# Designing a nanobody against a DUF4440 protein

The target is a DUF4440 domain-containing protein from Actinomycetes, and the sequence used here may be just one domain of it. The site is a stretch of beta strands and neighboring loops, with a mix of hydrophobic, polar and charged residues.

Target sequence: MTGKDAMDLVDAERHLHAAQRCGDLDALDALLHPRVVGAGPDGALFTKADDLDTYRSGSLRILRLEEEAVTVRDEGKTGVTDLIATVEAIHDGTETVARLRYTRLWVHQDSRWRVIAATYAPR

The binder is a 122-residue nanobody, which starts without a reliably predicted position on the target.

Starting sequence: QVQLQESGGGLVQAGGSLRLSCAASGRTFEILAMGWFRQAPGKEREFVAAVVVSVGSTYNADSVKGRFTISRDNAKNTVSLQMNSLKPEDTAVYYCAAVALSKSTDGPYVYWGQGTQVTVSS

Predicted complex (target, then binder):
Amino acid sequence: MTGKDAMDLVDAERHLHAAQRCGDLDALDALLHPRVVGAGPDGALFTKADDLDTYRSGSLRILRLEEEAVTVRDEGKTGVTDLIATVEAIHDGTETVARLRYTRLWVHQDSRWRVIAATYAPR
Amino acid sequence: QVQLQESGGGLVQAGGSLRLSCAASGRTFEILAMGWFRQAPGKEREFVAAVVVSVGSTYNADSVKGRFTISRDNAKNTVSLQMNSLKPEDTAVYYCAAVALSKSTDGPYVYWGQGTQVTVSS
Repeated sequence: MTGKDAMDLVDAERHLHAAQRCGDLDALDALLHPRVVGAGPDGALFTKADDLDTYRSGSLRILRLEEEAVTVRDEGKTGVTDLIATVEAIHDGTETVARLRYTRLWVHQDSRWRVIAATYAPR
Repeated sequence: QVQLQESGGGLVQAGGSLRLSCAASGRTFEILAMGWFRQAPGKEREFVAAVVVSVGSTYNADSVKGRFTISRDNAKNTVSLQMNSLKPEDTAVYYCAAVALSKSTDGPYVYWGQGTQVTVSS
């Protein structure tokens, strides 16, 4: 990689957060690998379809997402983002505020970054 | 295609320890992450622990935090799960999983092993 990428990993992470805040399904679809696997705090797995459905149905609405600490490691073909964020959301009609750690493994293919694995948990 | 082979399962008394190992093999692949999941009878498969290969960061489910430790062995494509202070509710089939790029695929996939039984008696 010679710095020719149209979107750096930092920019990809920021784009993902913006998409989550806005419920932007097209952006989320572009940033998530079709085979992405996510794991929640209890270890429950979710797929890309599961994740998109929470936004599509309106069962999850992000009201505020504020990053506190962000570590980005770009290794060319892969990268990791690891961050702490305070998230205010309405989930199934219940407003919650949580401080969460997000860790995402990204792959760079076809001149773009897509998430292939992710976890989140309370901090 | 990537093949995963688990080992180290068995029967152990509550309070005891076991160490699981998983080796990845196959033609021309790059492992991005490895981890462990488990499935008890009548329950959905659940996450236990994972390591991200490039940075070495590890992640544990809350139910096993402080008791289980995931690590990479000295061999690149091998991961271990040290399970201490075992409880009857840890009884499950434990599956190794890997996120890998393979020469024969168009992108990363999640690969699963066949599983190894862990039984914790009271």

Every structure and outcome here is computed, and none is measured. Each design makes changes to the baseline, meaning the best nanobody so far, and is compared with it. Residues are numbered sequentially along each chain, without an antibody numbering scheme.

1. What does L101->P do in the nanobody's CDR3 loop? It is predicted to impair binding, so the starting sequence remains the baseline. Proline restricts the backbone, but neither version settles convincingly on the target, leaving no contacts to explain the result.

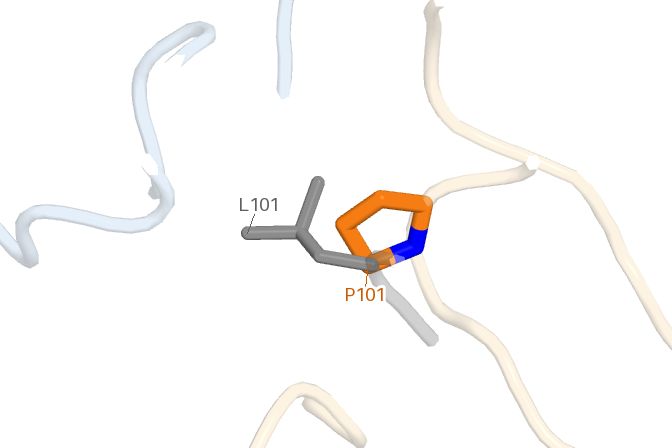
L101->P, with the old binder overlaid on the new pose and no target residue near enough to draw; close-ups show old side chains in gray, new ones in orange and target residues in blue. Here and below, any dashes link polar atoms that lie close in one sampled model; the description keeps to bonds found in a majority of the models.

2. How about V52->I and Y59->D in CDR2, with V99->I in CDR3? Predicted affinity rises, and this becomes the baseline. A well-defined complex now appears: I52 rests against the target's V80 and L105, I99 meets its I116, and D59 hydrogen-bonds to its T119. Isoleucine is one carbon larger than valine and may reach these hydrophobic strand residues better, though the three changes share the credit.

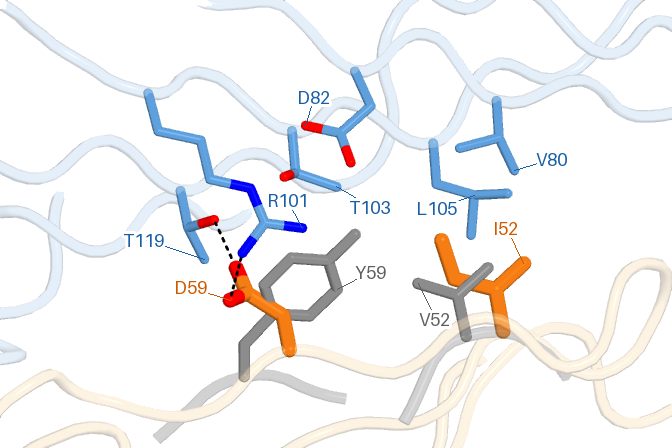
Y59->D and V52->I, with target V80, D82, R101, T103, L105 and T119.

3. What happens with V55->L in CDR2? The design underperforms in silico and is dropped. Leucine touches the target's R73 and V80, just as valine does, so the contacts give no clear reason. The spot may suit valine's shorter, more compact shape.

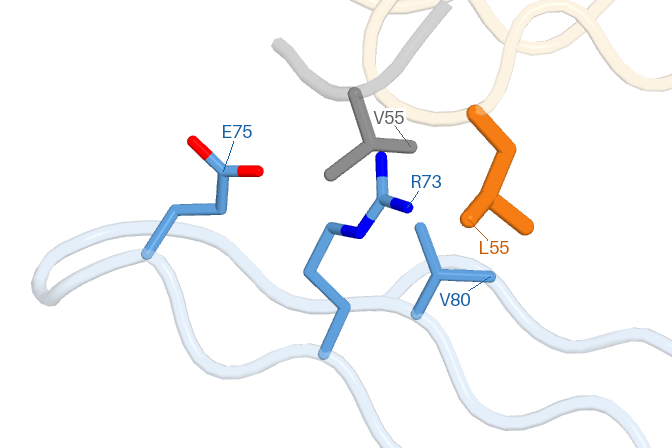
V55->L, with target R73, E75 and V80.

4. How do I52->Y and V55->H in CDR2 fare with G107->Q in CDR3? Predicted affinity falls sharply, and the baseline stays. Rings replace the aliphatic side chains that lie against target R73, V80 and L105, while glutamine replaces a glycine that only grazes target R35 and Q109. Crowding is plausible, but the variant has no dependable placement, and no one change can be blamed.

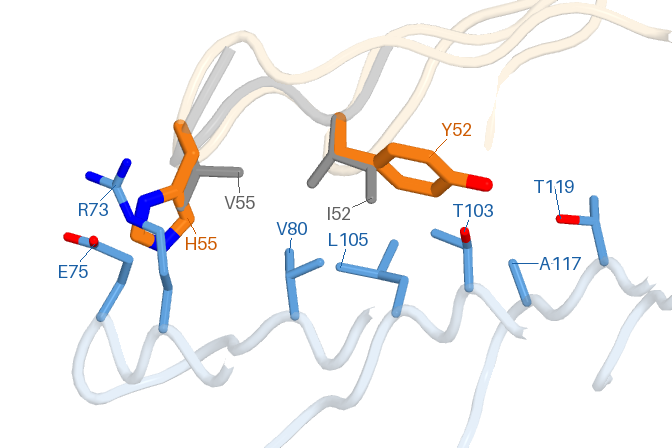
I52->Y and V55->H overlaid on the baseline pose, with target R73, E75, V80, T103, L105, A117 and T119.

5. And I52->F by itself? It is computed to be roughly neutral, so isoleucine stays. Phenylalanine keeps the contact with target V80 and trades L105 for T103. There seems to be room for a ring here, which suggests that bulk at 52 alone does not explain the previous design.

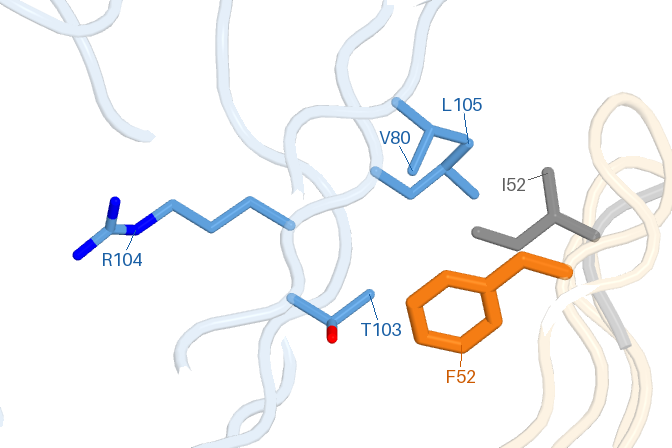
I52->F, with target V80, T103, R104 and L105.

6. What comes of V55->P in CDR2 with P108->F and Y109->L in CDR3? The set is computed to be strongly unfavorable and is discarded. In the baseline, V55 sits against target R73 and V80, P108 against target H33 and I116, and Y109 against target R35. The variant's placement is uncertain. Adding a proline to one loop and removing one from another could reshape both.

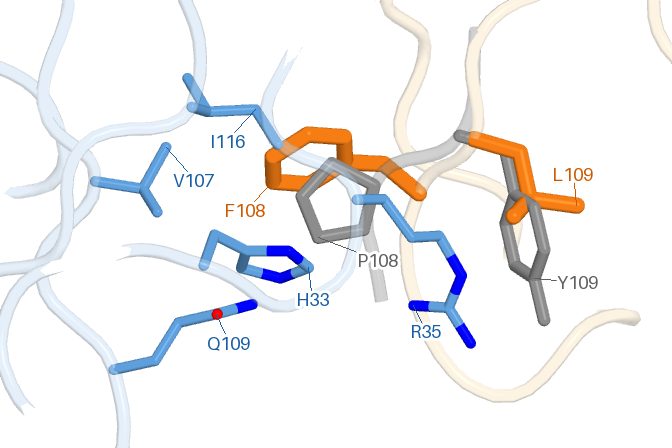
P108->F and Y109->L overlaid on the baseline pose, with target H33, R35, V107, Q109 and I116.

7. What if those positions take V55->Q, P108->Q and Y109->A? This design also underperforms badly in silico and is not kept. Polar glutamines replace two nonpolar contacts, and alanine removes the ring beside target R35. Lost packing is a reasonable guess, but without a trustworthy complex the effects cannot be separated.

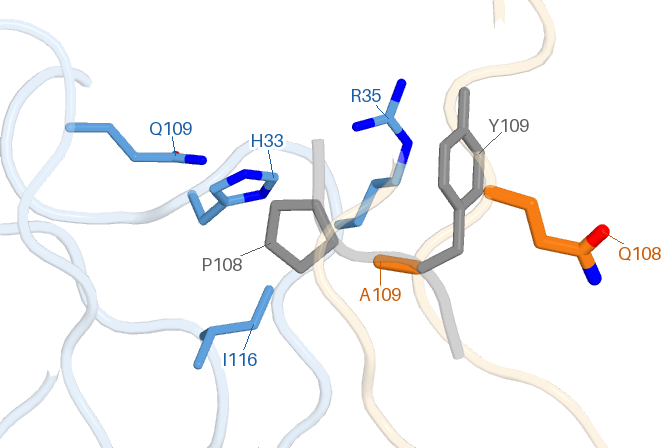
P108->Q and Y109->A overlaid on the baseline pose, with target H33, R35, Q109 and I116.

8. What does tryptophan do at 55, with V55->W alone? It is predicted to impair binding, and valine stays. Where valine nestles against target R73 and V80, tryptophan leaves the nanobody without a clear placement. Together with the leucine result, this suggests limited room.

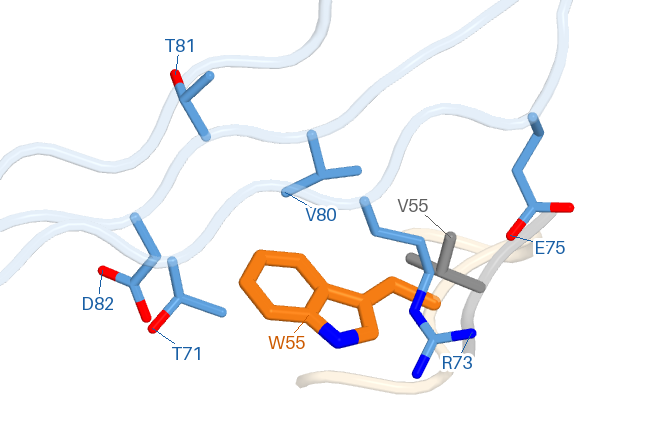
V55->W, with target T71, R73, E75, V80, T81 and D82.

9. How does the nanobody respond to E30->K in CDR1, S54->I in CDR2 and G107->E in CDR3? Predicted affinity rises sharply, and all three enter the baseline. S54 only brushes target E75, whereas I54 lies against target E75, G79 and V80 and hydrogen-bonds through its backbone to R73. E107 turns glycine's glancing contact into a salt bridge with target R35 and hydrogen bonds to target H33 and Q109.

Nearby, the nanobody's D106 switches its salt bridge from target R35 to K77, and its I99 picks up target L105. Position 30 makes no lasting contact before or after. The added packing at 54 and charge pairing at 107 are the likeliest causes, though neither is tested alone.

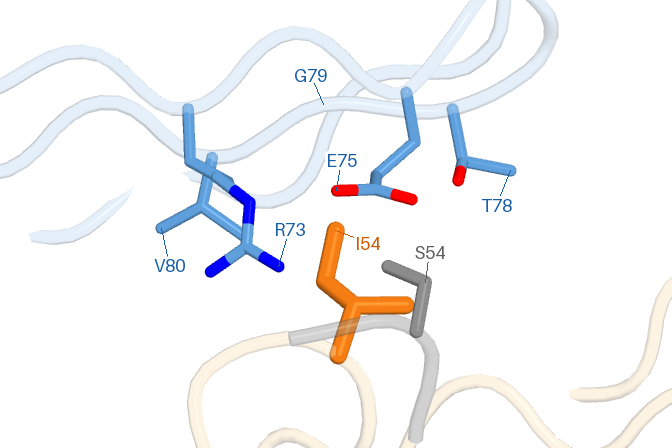
S54->I, with target R73, E75, T78, G79 and V80.

10. What is the effect of V110->T in CDR3? It is computed to be strongly unfavorable, so the baseline holds. V110 leans on the target's V37, and with threonine the complex is no longer reliably predicted. The two side chains are nearly the same shape, so the likely cost is putting a hydroxyl in place of a methyl at a hydrophobic contact.

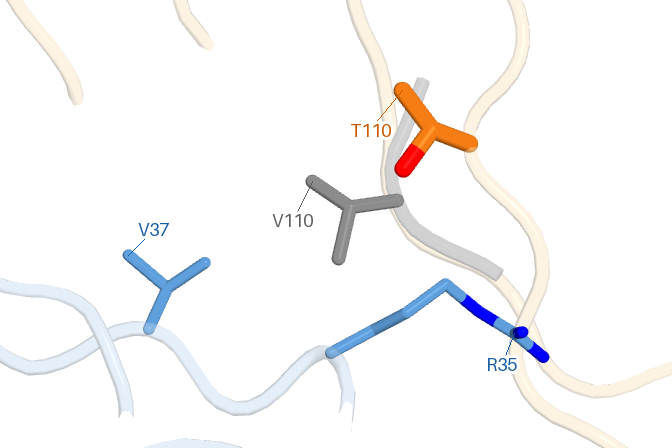
V110->T, with target R35 and V37.

11. How does the neighboring change Y109->D turn out? Predicted affinity falls steeply, and tyrosine is retained. Aspartate does form a salt bridge with target R35, but it gives up tyrosine's packing against that residue. The nanobody gains contacts with target V37 and Q109, while its L32, F47 and I54 lose target L105, T119 and E75, respectively. With E107 already paired to R35 in the baseline, another acid may offer less than a broad ring does.

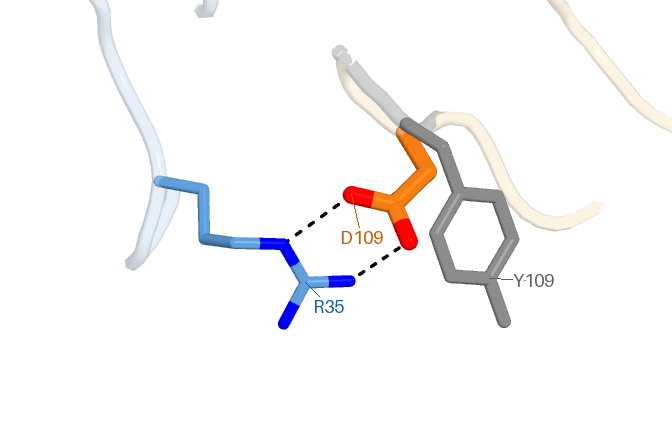
Y109->D, with target R35.

12. What about I54->Y in CDR2 with I99->V and Y109->L in CDR3? The combination is predicted to impair binding severely and is set aside. It puts a larger ring where I54 fits beside target G79 and V80, shortens the side chain touching target L105 and I116, and removes the ring at target R35. Any of these could matter, and the variant's position is too uncertain to tell which.

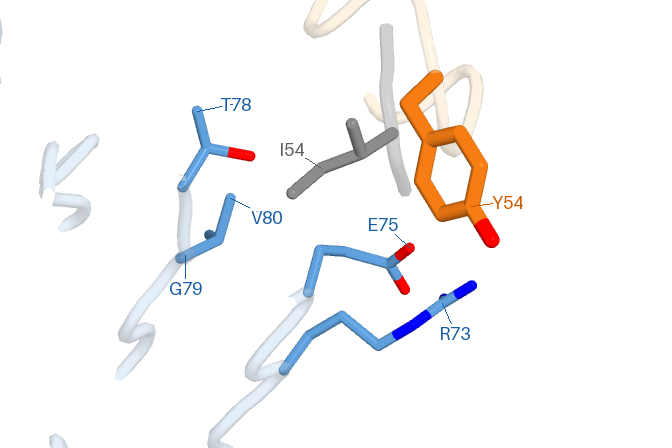
I54->Y overlaid on the baseline pose, with target R73, E75, T78, G79 and V80.

13. What follows from reversing a CDR2 charge with D59->R? The design outperforms the baseline in silico and replaces it. Aspartate's hydrogen bond to target T119 gives way to a salt bridge with target D82, plus packing and a hydrogen bond with target T103. These appear to outweigh having the target's positive R101 close by. Elsewhere, the nanobody's framework F37 gains target V37, its I54 exchanges target E75 for T78 and L105, and its I52 loses target V80.

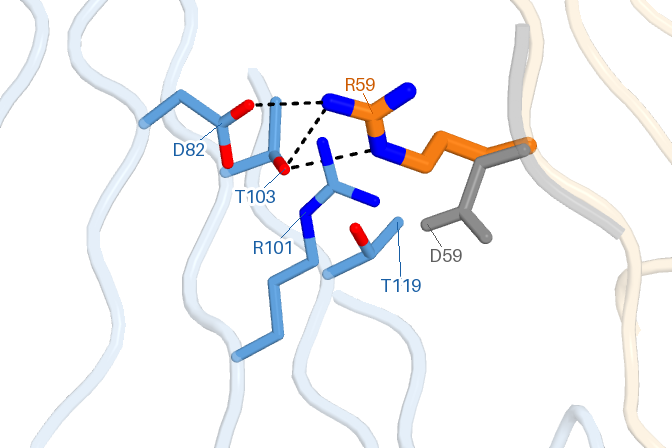
D59->R, with target D82, R101, T103 and T119.

14. Where do A33->Y in CDR1, R59->N in CDR2 and V110->W in CDR3 lead? Predicted affinity is about unchanged, and the baseline stands. A33 hardly reaches target L105, while Y33 presses against both L105 and A117. N59 keeps the hydrogen bond to target T103 and touches T119, but loses the D82 salt bridge.

W110 still covers target V37, adds contacts with R35 and A117, and hydrogen-bonds to the target backbone at R35 and I116. The nanobody's I52 regains target V80, but its F37 loses target V37, and its I54 and I99 lose target L105. Gains and losses may simply cancel.

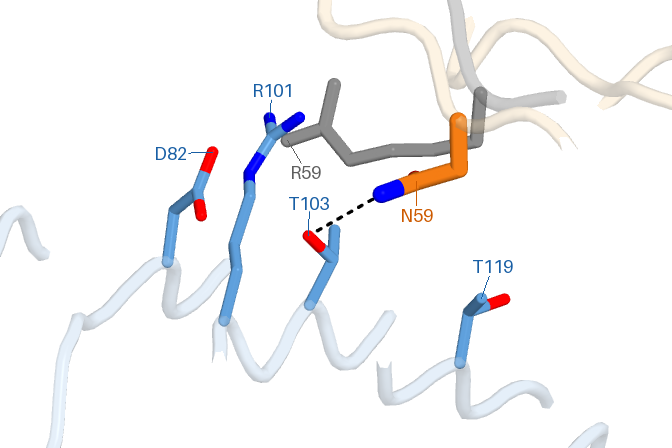
R59->N, with target D82, R101, T103 and T119.

15. What do L32->M in CDR1, R59->Y in CDR2 and P108->K in CDR3 do together? They are computed to be very unfavorable and are not carried forward. M32 keeps leucine's contacts with target T78 and L105. Y59 hydrogen-bonds to target R101 and T103 but cannot form the D82 salt bridge. K108 holds no steady contact, whereas proline touches target H33, V107 and I116 and makes a backbone hydrogen bond to R35.

The nanobody's K30 gains a salt bridge with target E75, but its I54 and F37 lose packing. The losses at 108 are a plausible cause, though that change is not isolated.

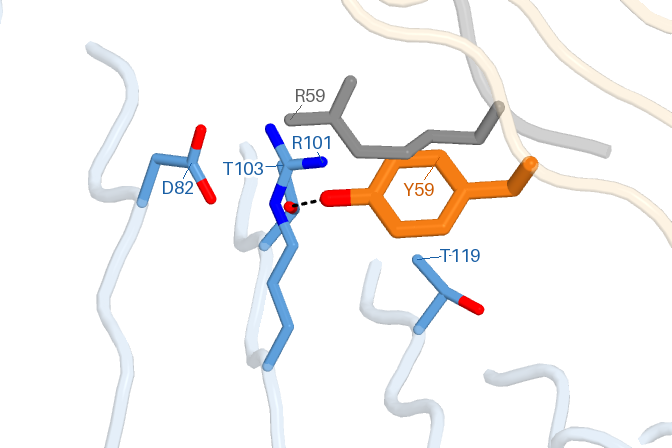
R59->Y, with target D82, R101, T103 and T119.

16. How does R59->Y in CDR2 fare alongside P108->F and Y109->T in CDR3? Predicted affinity falls a long way, leaving the baseline in place. Y59 merely rests on target T103, without arginine's salt bridge or hydrogen bond. F108 preserves most of proline's contacts but loses target H33, and T109 scarcely reaches target R35. The nanobody's I54 trades target T78 and L105 for E75, and its F37 loses target V37. The cost may be spread over several positions.

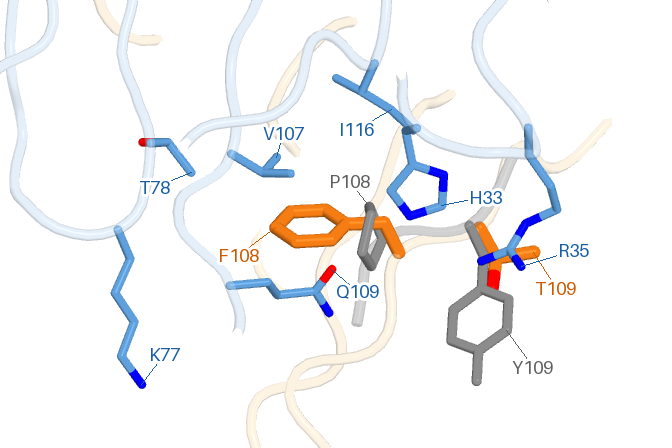
P108->F and Y109->T, with target H33, R35, K77, T78, V107, Q109 and I116.

The best design overall is design 13, which carries E30->K, V52->I, S54->I, Y59->R, V99->I and G107->E. It far outperforms the starting nanobody in silico, and its interface is predicted with confidence.

Final sequence: QVQLQESGGGLVQAGGSLRLSCAASGRTFKILAMGWFRQAPGKEREFVAAVIVIVGSTRNADSVKGRFTISRDNAKNTVSLQMNSLKPEDTAVYYCAAIALSKSTDEPYVYWGQGTQVTVSS

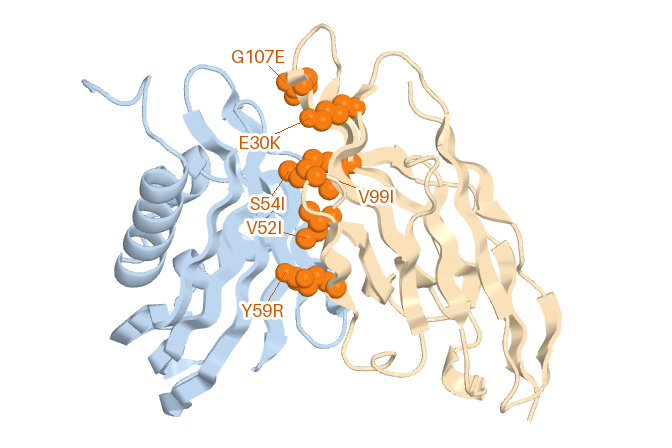
The final complex, with the target in pale blue, the binder in pale orange and side chains that differ from the start as orange spheres.

So what does this target want from a binder? The predictions favor aliphatic side chains along its strands: the nanobody's L32, I54, V55 and I99 cover target T78, V80, L105 and I116, with compact valine preferred at 55. Position 110 appears to need a hydrophobic side chain against target V37. Framework residues extend the interface, with F37 and R45 against target L45, E46 and F47 by target G43, and D62 at target P41.

Charges are favored where they have a partner: the nanobody's R59 with target D82, D106 with K77, and E107 with R35. Around target R35, the predictions also favor keeping the nanobody's P108 and Y109, although proline is only ever replaced alongside other changes.

The changes they argue against are larger side chains at 55, threonine at 110 and aspartate at 109, where even a new salt bridge does not appear to make up for the lost packing.